# Along the edge of a sheet: a minibinder for a universal stress protein

One arginine stood at a chemical boundary on the target, a universal stress protein from Micrococcaceae. A helical turn to one side lay a glutamate, and a turn to the other lay a leucine. Nearby ran a largely hydrophobic strand, flanked by another helix bearing consecutive glycines.

Target sequence: MDAVKPVVVGVDGSEASLHALREGARMARLTEAPLTVVTAWQWPMLVVPEILADRAWSPHEEAERLAADAVRKALGEETPPGTTVVAREGPAALVLTRMSREASMLVVGSRGRGGFAGLVLGSVSSAVGGHARCPVLITHHSGHEAAQES

Starting minibinder, 90 residues: NSYILILPGPGEPGEEEYRGLLIDPDEAELFRGKLVVPIRPAEPGDLNRYILDYPDAQGRMQRKEVTLEQLLRLMFLPPAEFRRRIAEIQ

Predicted structure:
């Protein structure tokens, strides 16, 4: 009952989410917590019956592949042992907020302009920050940081 | 590697409040009762020392440089305890 709650990282395949995953894995290591990587998925609103009849296609399986790919790209061989990768149905902010009830920390990427003086956040990170039941770490990193560092 | 750390205050968010947020969010109301702490490395690329900006109990913005070890001990605290503990760092 007193198992250490995981650091939970939300990913959507973007470079911002890969950066969040690297930082989340670092935090899990530093706090000796398990790491859980989560992707949210929904049935596309514009999917028609003939696409649903294609049994080779599944949004759940696509989400699982996206999350597994994110772990491989961001962490590779440095993936913490016991890392859990999950796909959950629902809007991303709702999925993450629900998971915050059993997380030690949520880690998500910022959508962007990154001002620390203002709370300029994407809709997912804003909603999660406002509703989570655990600490939320919002990471900021541009896809160009390697080109900007000397 | 900069962060915004958001610490939950007392209280329990409900599914109904979350759904209302998705429809018509008010950014100021979203963060009521939470502590929002911008964090940046003390020097570019520094993984061991960080600058934290936070409001004190009177709402005045403070800035503190902390080590990684200190940051890890602060990141999981409720807002009142965060304020108390960070004030003790010299």

All structures and binding outcomes here were predicted by computer, and none came from an assay. Each mutant was made from, and compared with, the best design so far, called the reference.

At the start, the binder's first strand paired with target V136, I138 and H140. Binder Y3 and Y50 hydrogen-bonded to that boundary arginine, target R26, while the binder's third helix covered target M27 and L30.

## The paired strand and its flanks

Introducing I6E and L68V into the binder greatly decreased its predicted affinity. Binder I6 had paired its backbone with target V136 and rested against target G129, while L68, in the binder's third helix, had touched target L30. The mutant could not be placed with confidence. Burying a glutamate is costly and valine has less reach than leucine, so either swap may have contributed.

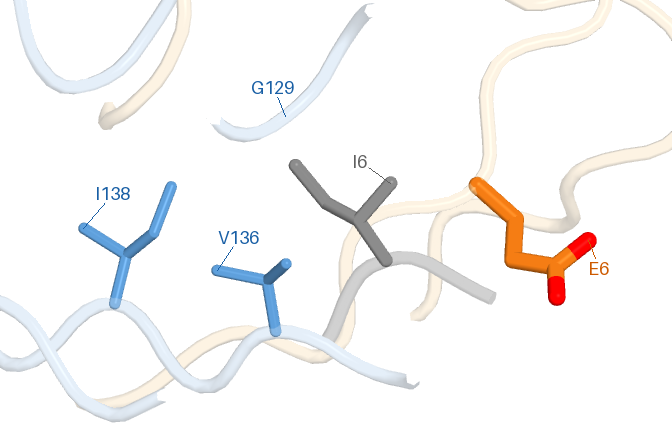
I6E near target G129, V136 and I138, with the old side chain gray, the new one orange and target residues blue. Here and below, any dashes link polar atoms that lie close in one sampled model; the text goes by what most predictions agree on, which may be fewer bonds.

The prediction for I6R with E15Q was strongly affinity-reducing. Again no reliable binding position emerged. A positive charge now replaced the strand's isoleucine, and the binder's first helix gave up the glutamate that had formed a salt bridge with target R98. Position 6 may dislike either charge, though neither was tested alone.

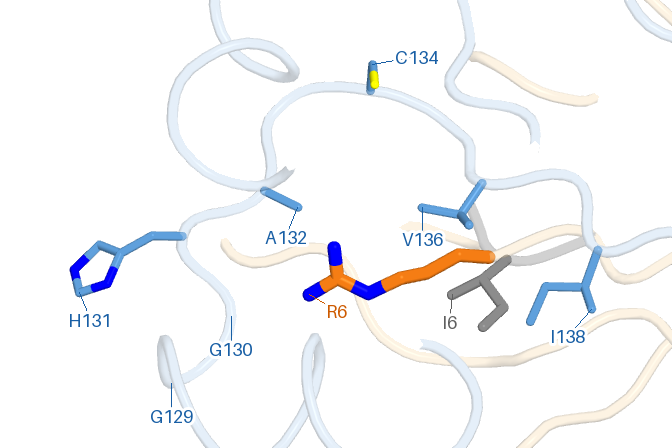
I6R among target G129, G130, H131, V136 and I138.

Once E12K and L72Y were introduced, the design became a weaker binder in the model. Binder loop residue E12 had formed a salt bridge with target R133, whereas lysine, sharing the arginine's charge, found no lasting partner. Binder Y72 still touched target L30, as the leucine had, but binder Y3 lost contact with target M27.

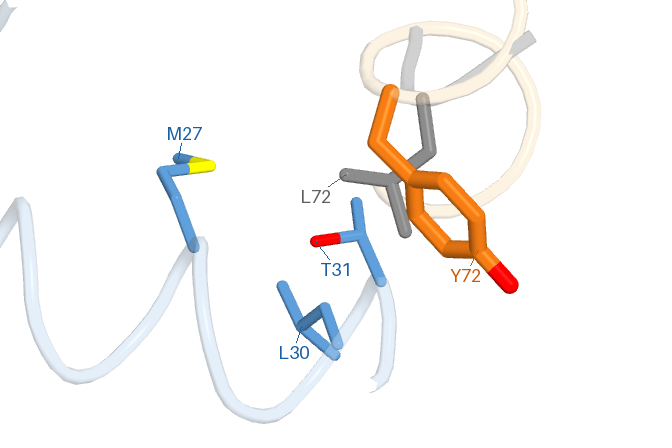
L72Y beside target M27, L30 and T31.

Following P8R and E15Q, predicted affinity fell far below the reference's. Binder P8, in the loop after the first strand, had nestled against target R133, C134 and P135. Arginine traded that fit for a probably repulsive approach to target R133. Binder Q15 made no replacement for the bridge to target R98, and binder Y3 and L21 also lost contacts.

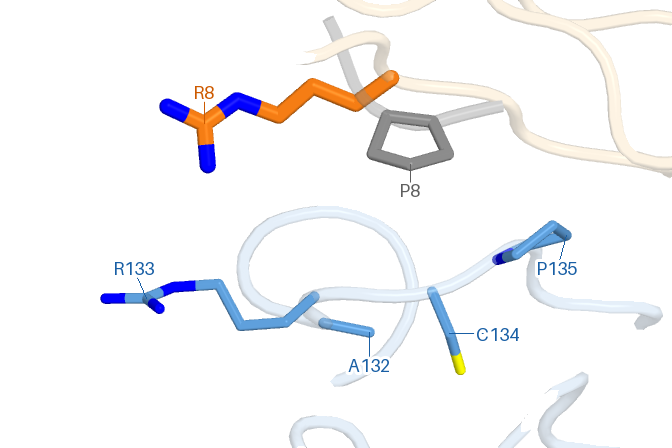
P8R alongside target A132, R133, C134 and P135.

Introducing L5R and I6T sharply decreased computed affinity. These binder strand positions had lain against target L137 and G129, respectively, and the mutant had no dependable placement. Threonine keeps isoleucine's branching but adds a hydroxyl, so together with arginine it probably made the strand too polar for its surroundings.

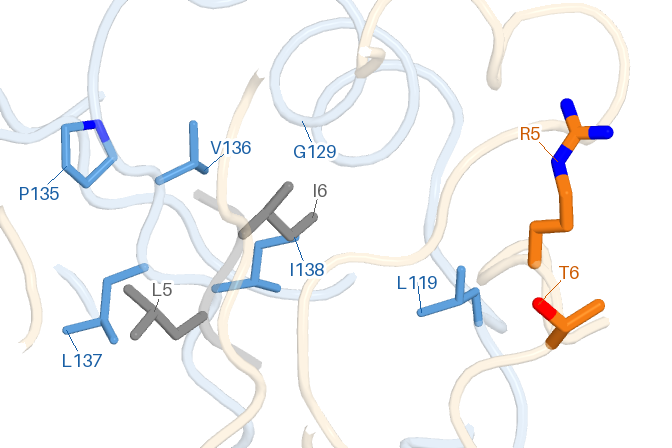
L5R and I6T laid onto the reference's pose, near target G129, V136, L137 and I138.

## The glycine pair and the charged helix

K34E with L68E was predicted to be strongly affinity-reducing. Binder loop residue K34 had leaned on target G129 and G130, and binder L68 on target L30. No convincing complex remained. The glycines sat near the end of a helix, where exposed backbone carbonyls tend to suit a positive group, so glutamate was plausibly a mismatch. Losing the leucine may also have mattered.

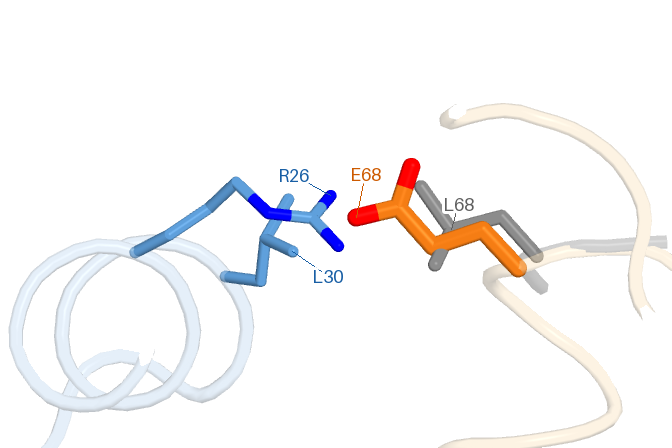
L68E overlaid on the reference's pose, beside target R26 and L30.

With K34R and L47R in place, the design became a tighter predicted binder. Where lysine had simply rested against the glycines, binder R34 hydrogen-bonded to the backbone of target G129, G130 and A132 and touched target H131. Arginine's broad tip is well suited to donating such bonds.

In another binder loop, L47 had only grazed target R26. Its replacement formed a salt bridge with target E23 and a backbone hydrogen bond to target R26, despite bringing like charges close. Binder P8 lost its contact with target R133. Either arginine could explain the gain, and both were carried forward in the new reference.

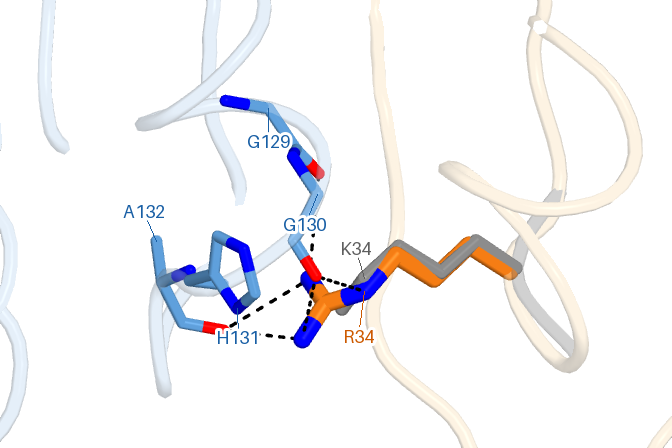
K34R beside target G129, G130, H131 and A132.

## The strand and the surrounding loops

After L7K and L22M, modelled affinity dropped steeply relative to the new reference. Binder L7, just past the strand, had lain against target P135, while binder loop residue L22 had skimmed target A117, G118 and L119. The mutant's position was uncertain. Lysine may be a poor partner for proline's nonpolar ring, but its effect could not be separated from the methionine's.

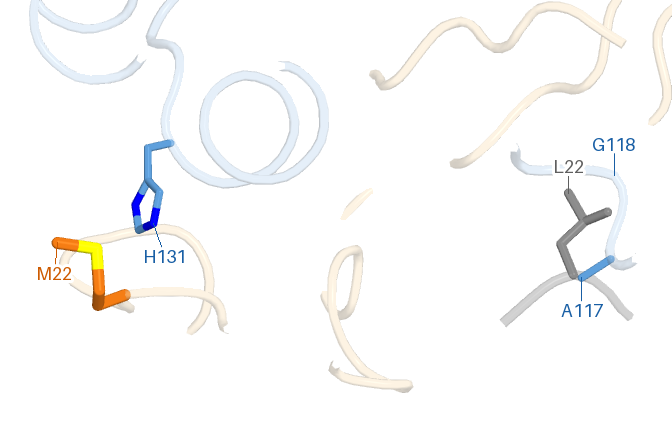
L22M laid onto the reference's pose, with target A117, G118 and H131.

Introducing S2T and L5K greatly lowered expected affinity. Binder S2 had paired its backbone with target H140, and binder L5 had met target L137. No trustworthy arrangement was found. Serine to threonine is a modest change, whereas lysine, like the earlier arginine, put a charge where leucine had met leucine, which offers a possible explanation.

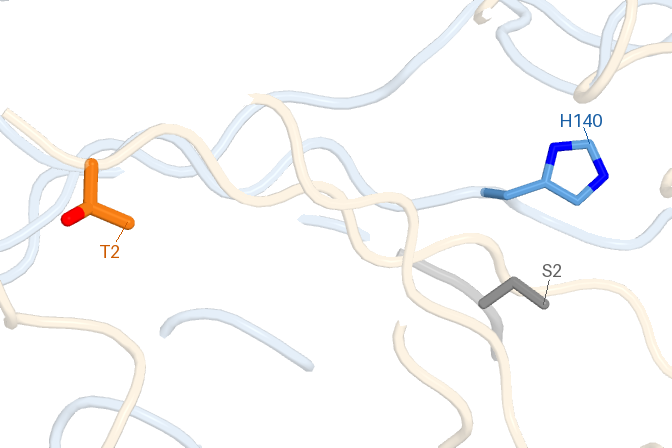
S2T overlaid on the reference's pose, next to target H140.

The computed verdict on R34E with L72R was strongly affinity-reducing. Glutamate's side chain could not donate the hydrogen bonds that binder R34 had made to the backbone around target G130. The other swap brought a charge to the hydrophobic contact with target L30. With both flanks altered, the model could not settle on a complex.

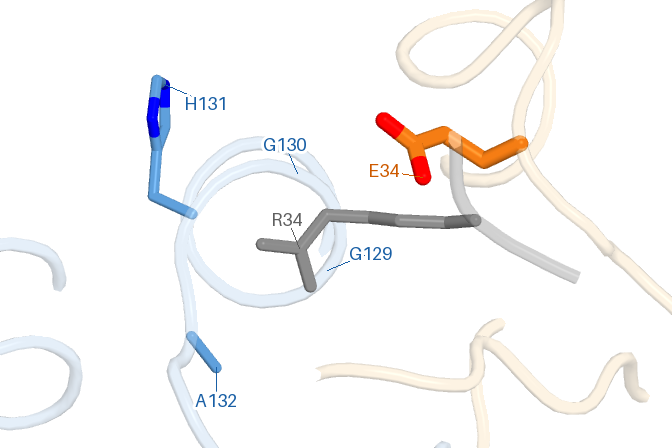
R34E laid onto the reference's pose, near target G129, G130, H131 and A132.

Once L7Y and R47W went in, the design became a much weaker predicted binder. The binder's leucine had fitted against target P135, and its arginine had bridged to target E23. Bulky rings may have crowded these sites, and tryptophan cannot form a salt bridge, but no placement was reliable enough to confirm either explanation.

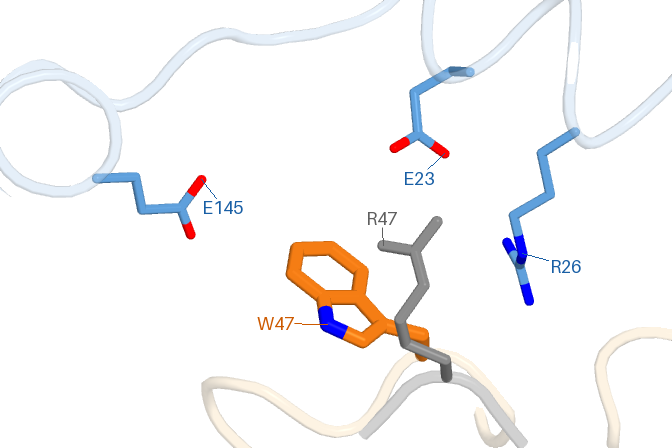
R47W overlaid on the reference's pose, with target E23, R26 and E145.

## The binder's third helix

Following I4V and L68E, predicted affinity decreased from the reference's level. The shorter binder V4 kept its backbone pairing with target I138 but no longer reached target L119. Binder E68 exchanged contact with target L30 for a salt bridge to target R26, while binder Y3, R47 and Y50 lost their hydrogen bonds to that arginine. The new bridge may have come at the expense of an existing network.

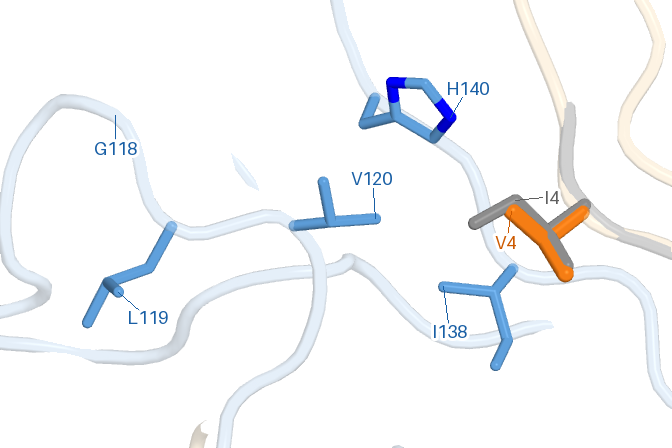
I4V near target G118, L119, V120, I138 and H140.

Introducing L21R and L72R decreased modelled affinity. Position 21, in the binder's first helix, had no persistent target contact in either the reference or the mutant. Binder R72 kept the leucine's contact with target L30 and added target T31. The contacts did not explain the decline, though partly burying a charge might.

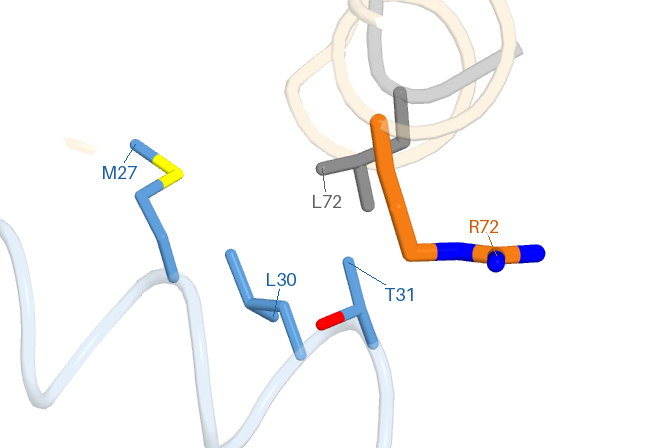
L72R beside target M27, L30 and T31.

S2A with L72M was affinity-neutral in the prediction, and the reference stayed. Binder A2 preserved the backbone bond to target H140, which needs no serine hydroxyl. Binder M72, flexible and still hydrophobic, stayed against target L30 and also reached target M27, with no evident net benefit.

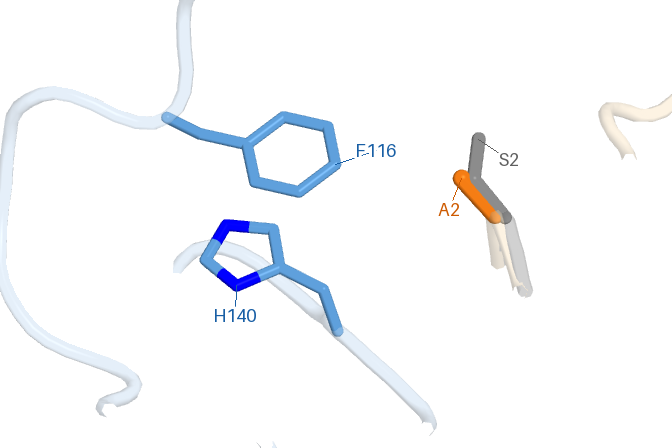
S2A with target F116 and H140.

Once L22D and L72K were introduced, the design became a far weaker binder in the model. The binder's leucines had brushed the target loop around L119 and covered target L30, respectively. Both swaps placed charges beside nonpolar surfaces, which may be why no credible complex emerged.

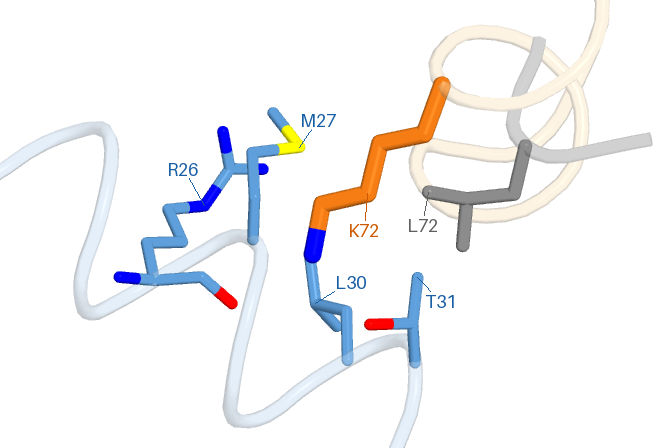
L72K laid onto the reference's pose, near target R26, M27, L30 and T31.

## Around the target's hydrophobic loop

Following L22G and F31L, predicted affinity increased over the reference's. Binder position 22 went from skimming target A117 through L119 to grazing target V120. In the binder's second helix, F31 had touched target L121, G129 and G130, whereas leucine kept only G129. Binder L30 also lost contact with target G130. These losses did not explain the gain, although smaller residues may have eased crowding. This mutant became the reference.

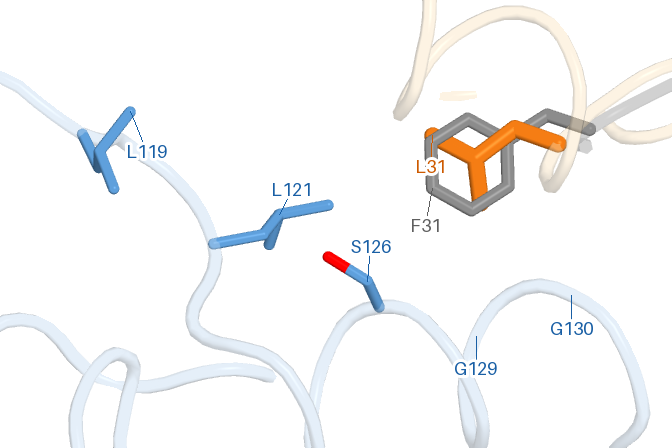
F31L among target L119, L121, S126, G129 and G130.

Introducing I4T and P13A left computed affinity about unchanged, and neither was kept. In this reference, binder I4's only steady contact was its backbone pairing with target I138. Threonine, also branched and comfortable in strands, retained it and added a hydrogen bond to target H140. Binder loop position 13 had no regular target partner before or after.

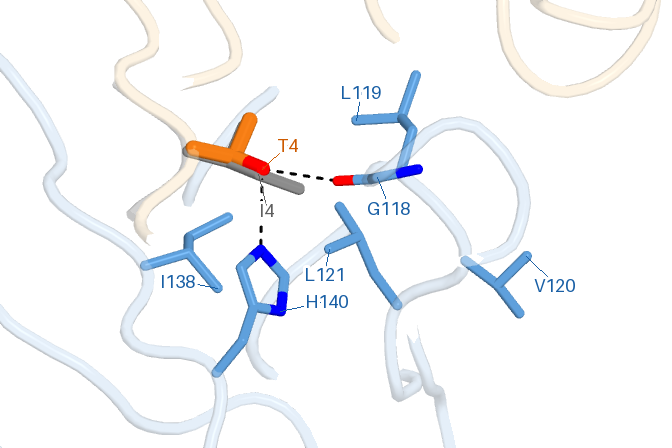
I4T near target L119, L121, I138 and H140.

The prediction for I4L with Y50D was affinity-reducing. Binder L4 kept the pairing with target I138 and gained contact with target L119, and binder E27 newly touched target S126. In the binder's third strand, however, D50 lost the tyrosine's hydrogen bond to target R26. Aspartate may have been too short to exploit its opposite charge, though the leucine could also have carried a cost.

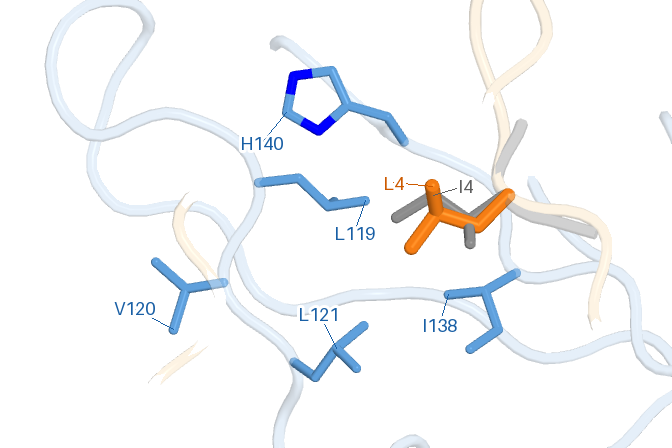
I4L beside target L119, V120, L121, I138 and H140.

With E17Y and R83L introduced, the design became a tighter predicted binder and the new reference. These positions, in the binder's first and fourth helices, made no sustained target contact before or after. Elsewhere, binder R32 gained contact with target H131, and binder R47 recovered a salt bridge with target E23 that had lapsed. The effect was presumably indirect and could not be assigned to either swap.

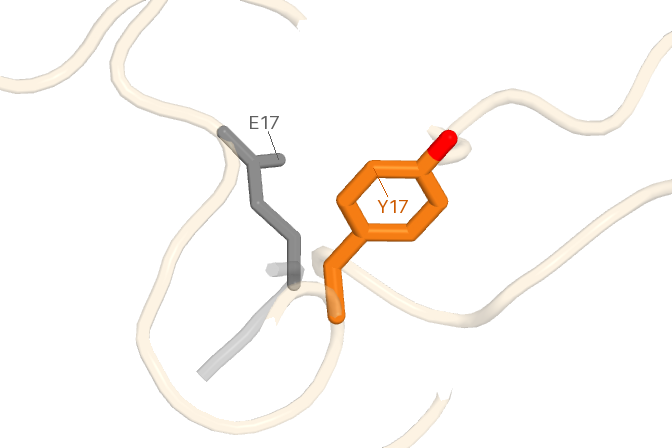
E17Y, with no target residue close enough to be drawn.

## The whole interface

The best design carried E17Y, L22G, F31L, K34R, L47R and R83L. It was predicted to bind far better than the starting design, with a confidently modelled interface.

Final sequence: NSYILILPGPGEPGEEYYRGLGIDPDEAELLRGRLVVPIRPAEPGDRNRYILDYPDAQGRMQRKEVTLEQLLRLMFLPPAEFLRRIAEIQ

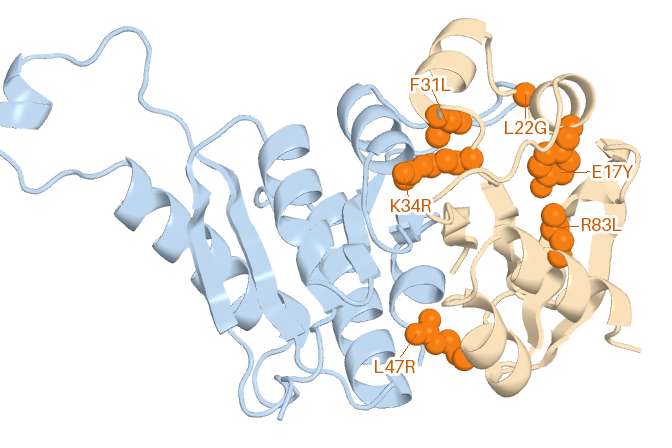
The final complex, with the target pale blue, the binder pale orange and side chains that differ from the start as orange spheres.

The predictions favored a binder strand whose positions 2, 4 and 6 paired with the backbone of target H140, I138 and V136. Alanine at 2 and threonine at 4 were tolerated. Binder L5, I6, L7 and P8 supplied a nonpolar run against target L137, G129 and P135, and every mutant that put a charge there fared far worse, though each also carried another swap.

On one flank, the favored designs offered arginine at binder position 34 to the backbone around the target's glycines, alongside the smaller combination of binder G22 and L31. On the other, binder Y3, R47 and Y50 provided long, hydrogen-bonding side chains around target E23 and R26. Hydrophobic binder L68, L72, M75 and F76 covered the patch formed by target M27, L30, T31 and M105.

The predictions argued against combinations that charged binder positions 68 or 72, put glutamate at 34, or stripped target R26 of its hydrogen-bond partners. They favored keeping the strand's core and the third helix's contact face nonpolar, with arginines at the edges where backbone carbonyls or a glutamate could receive them.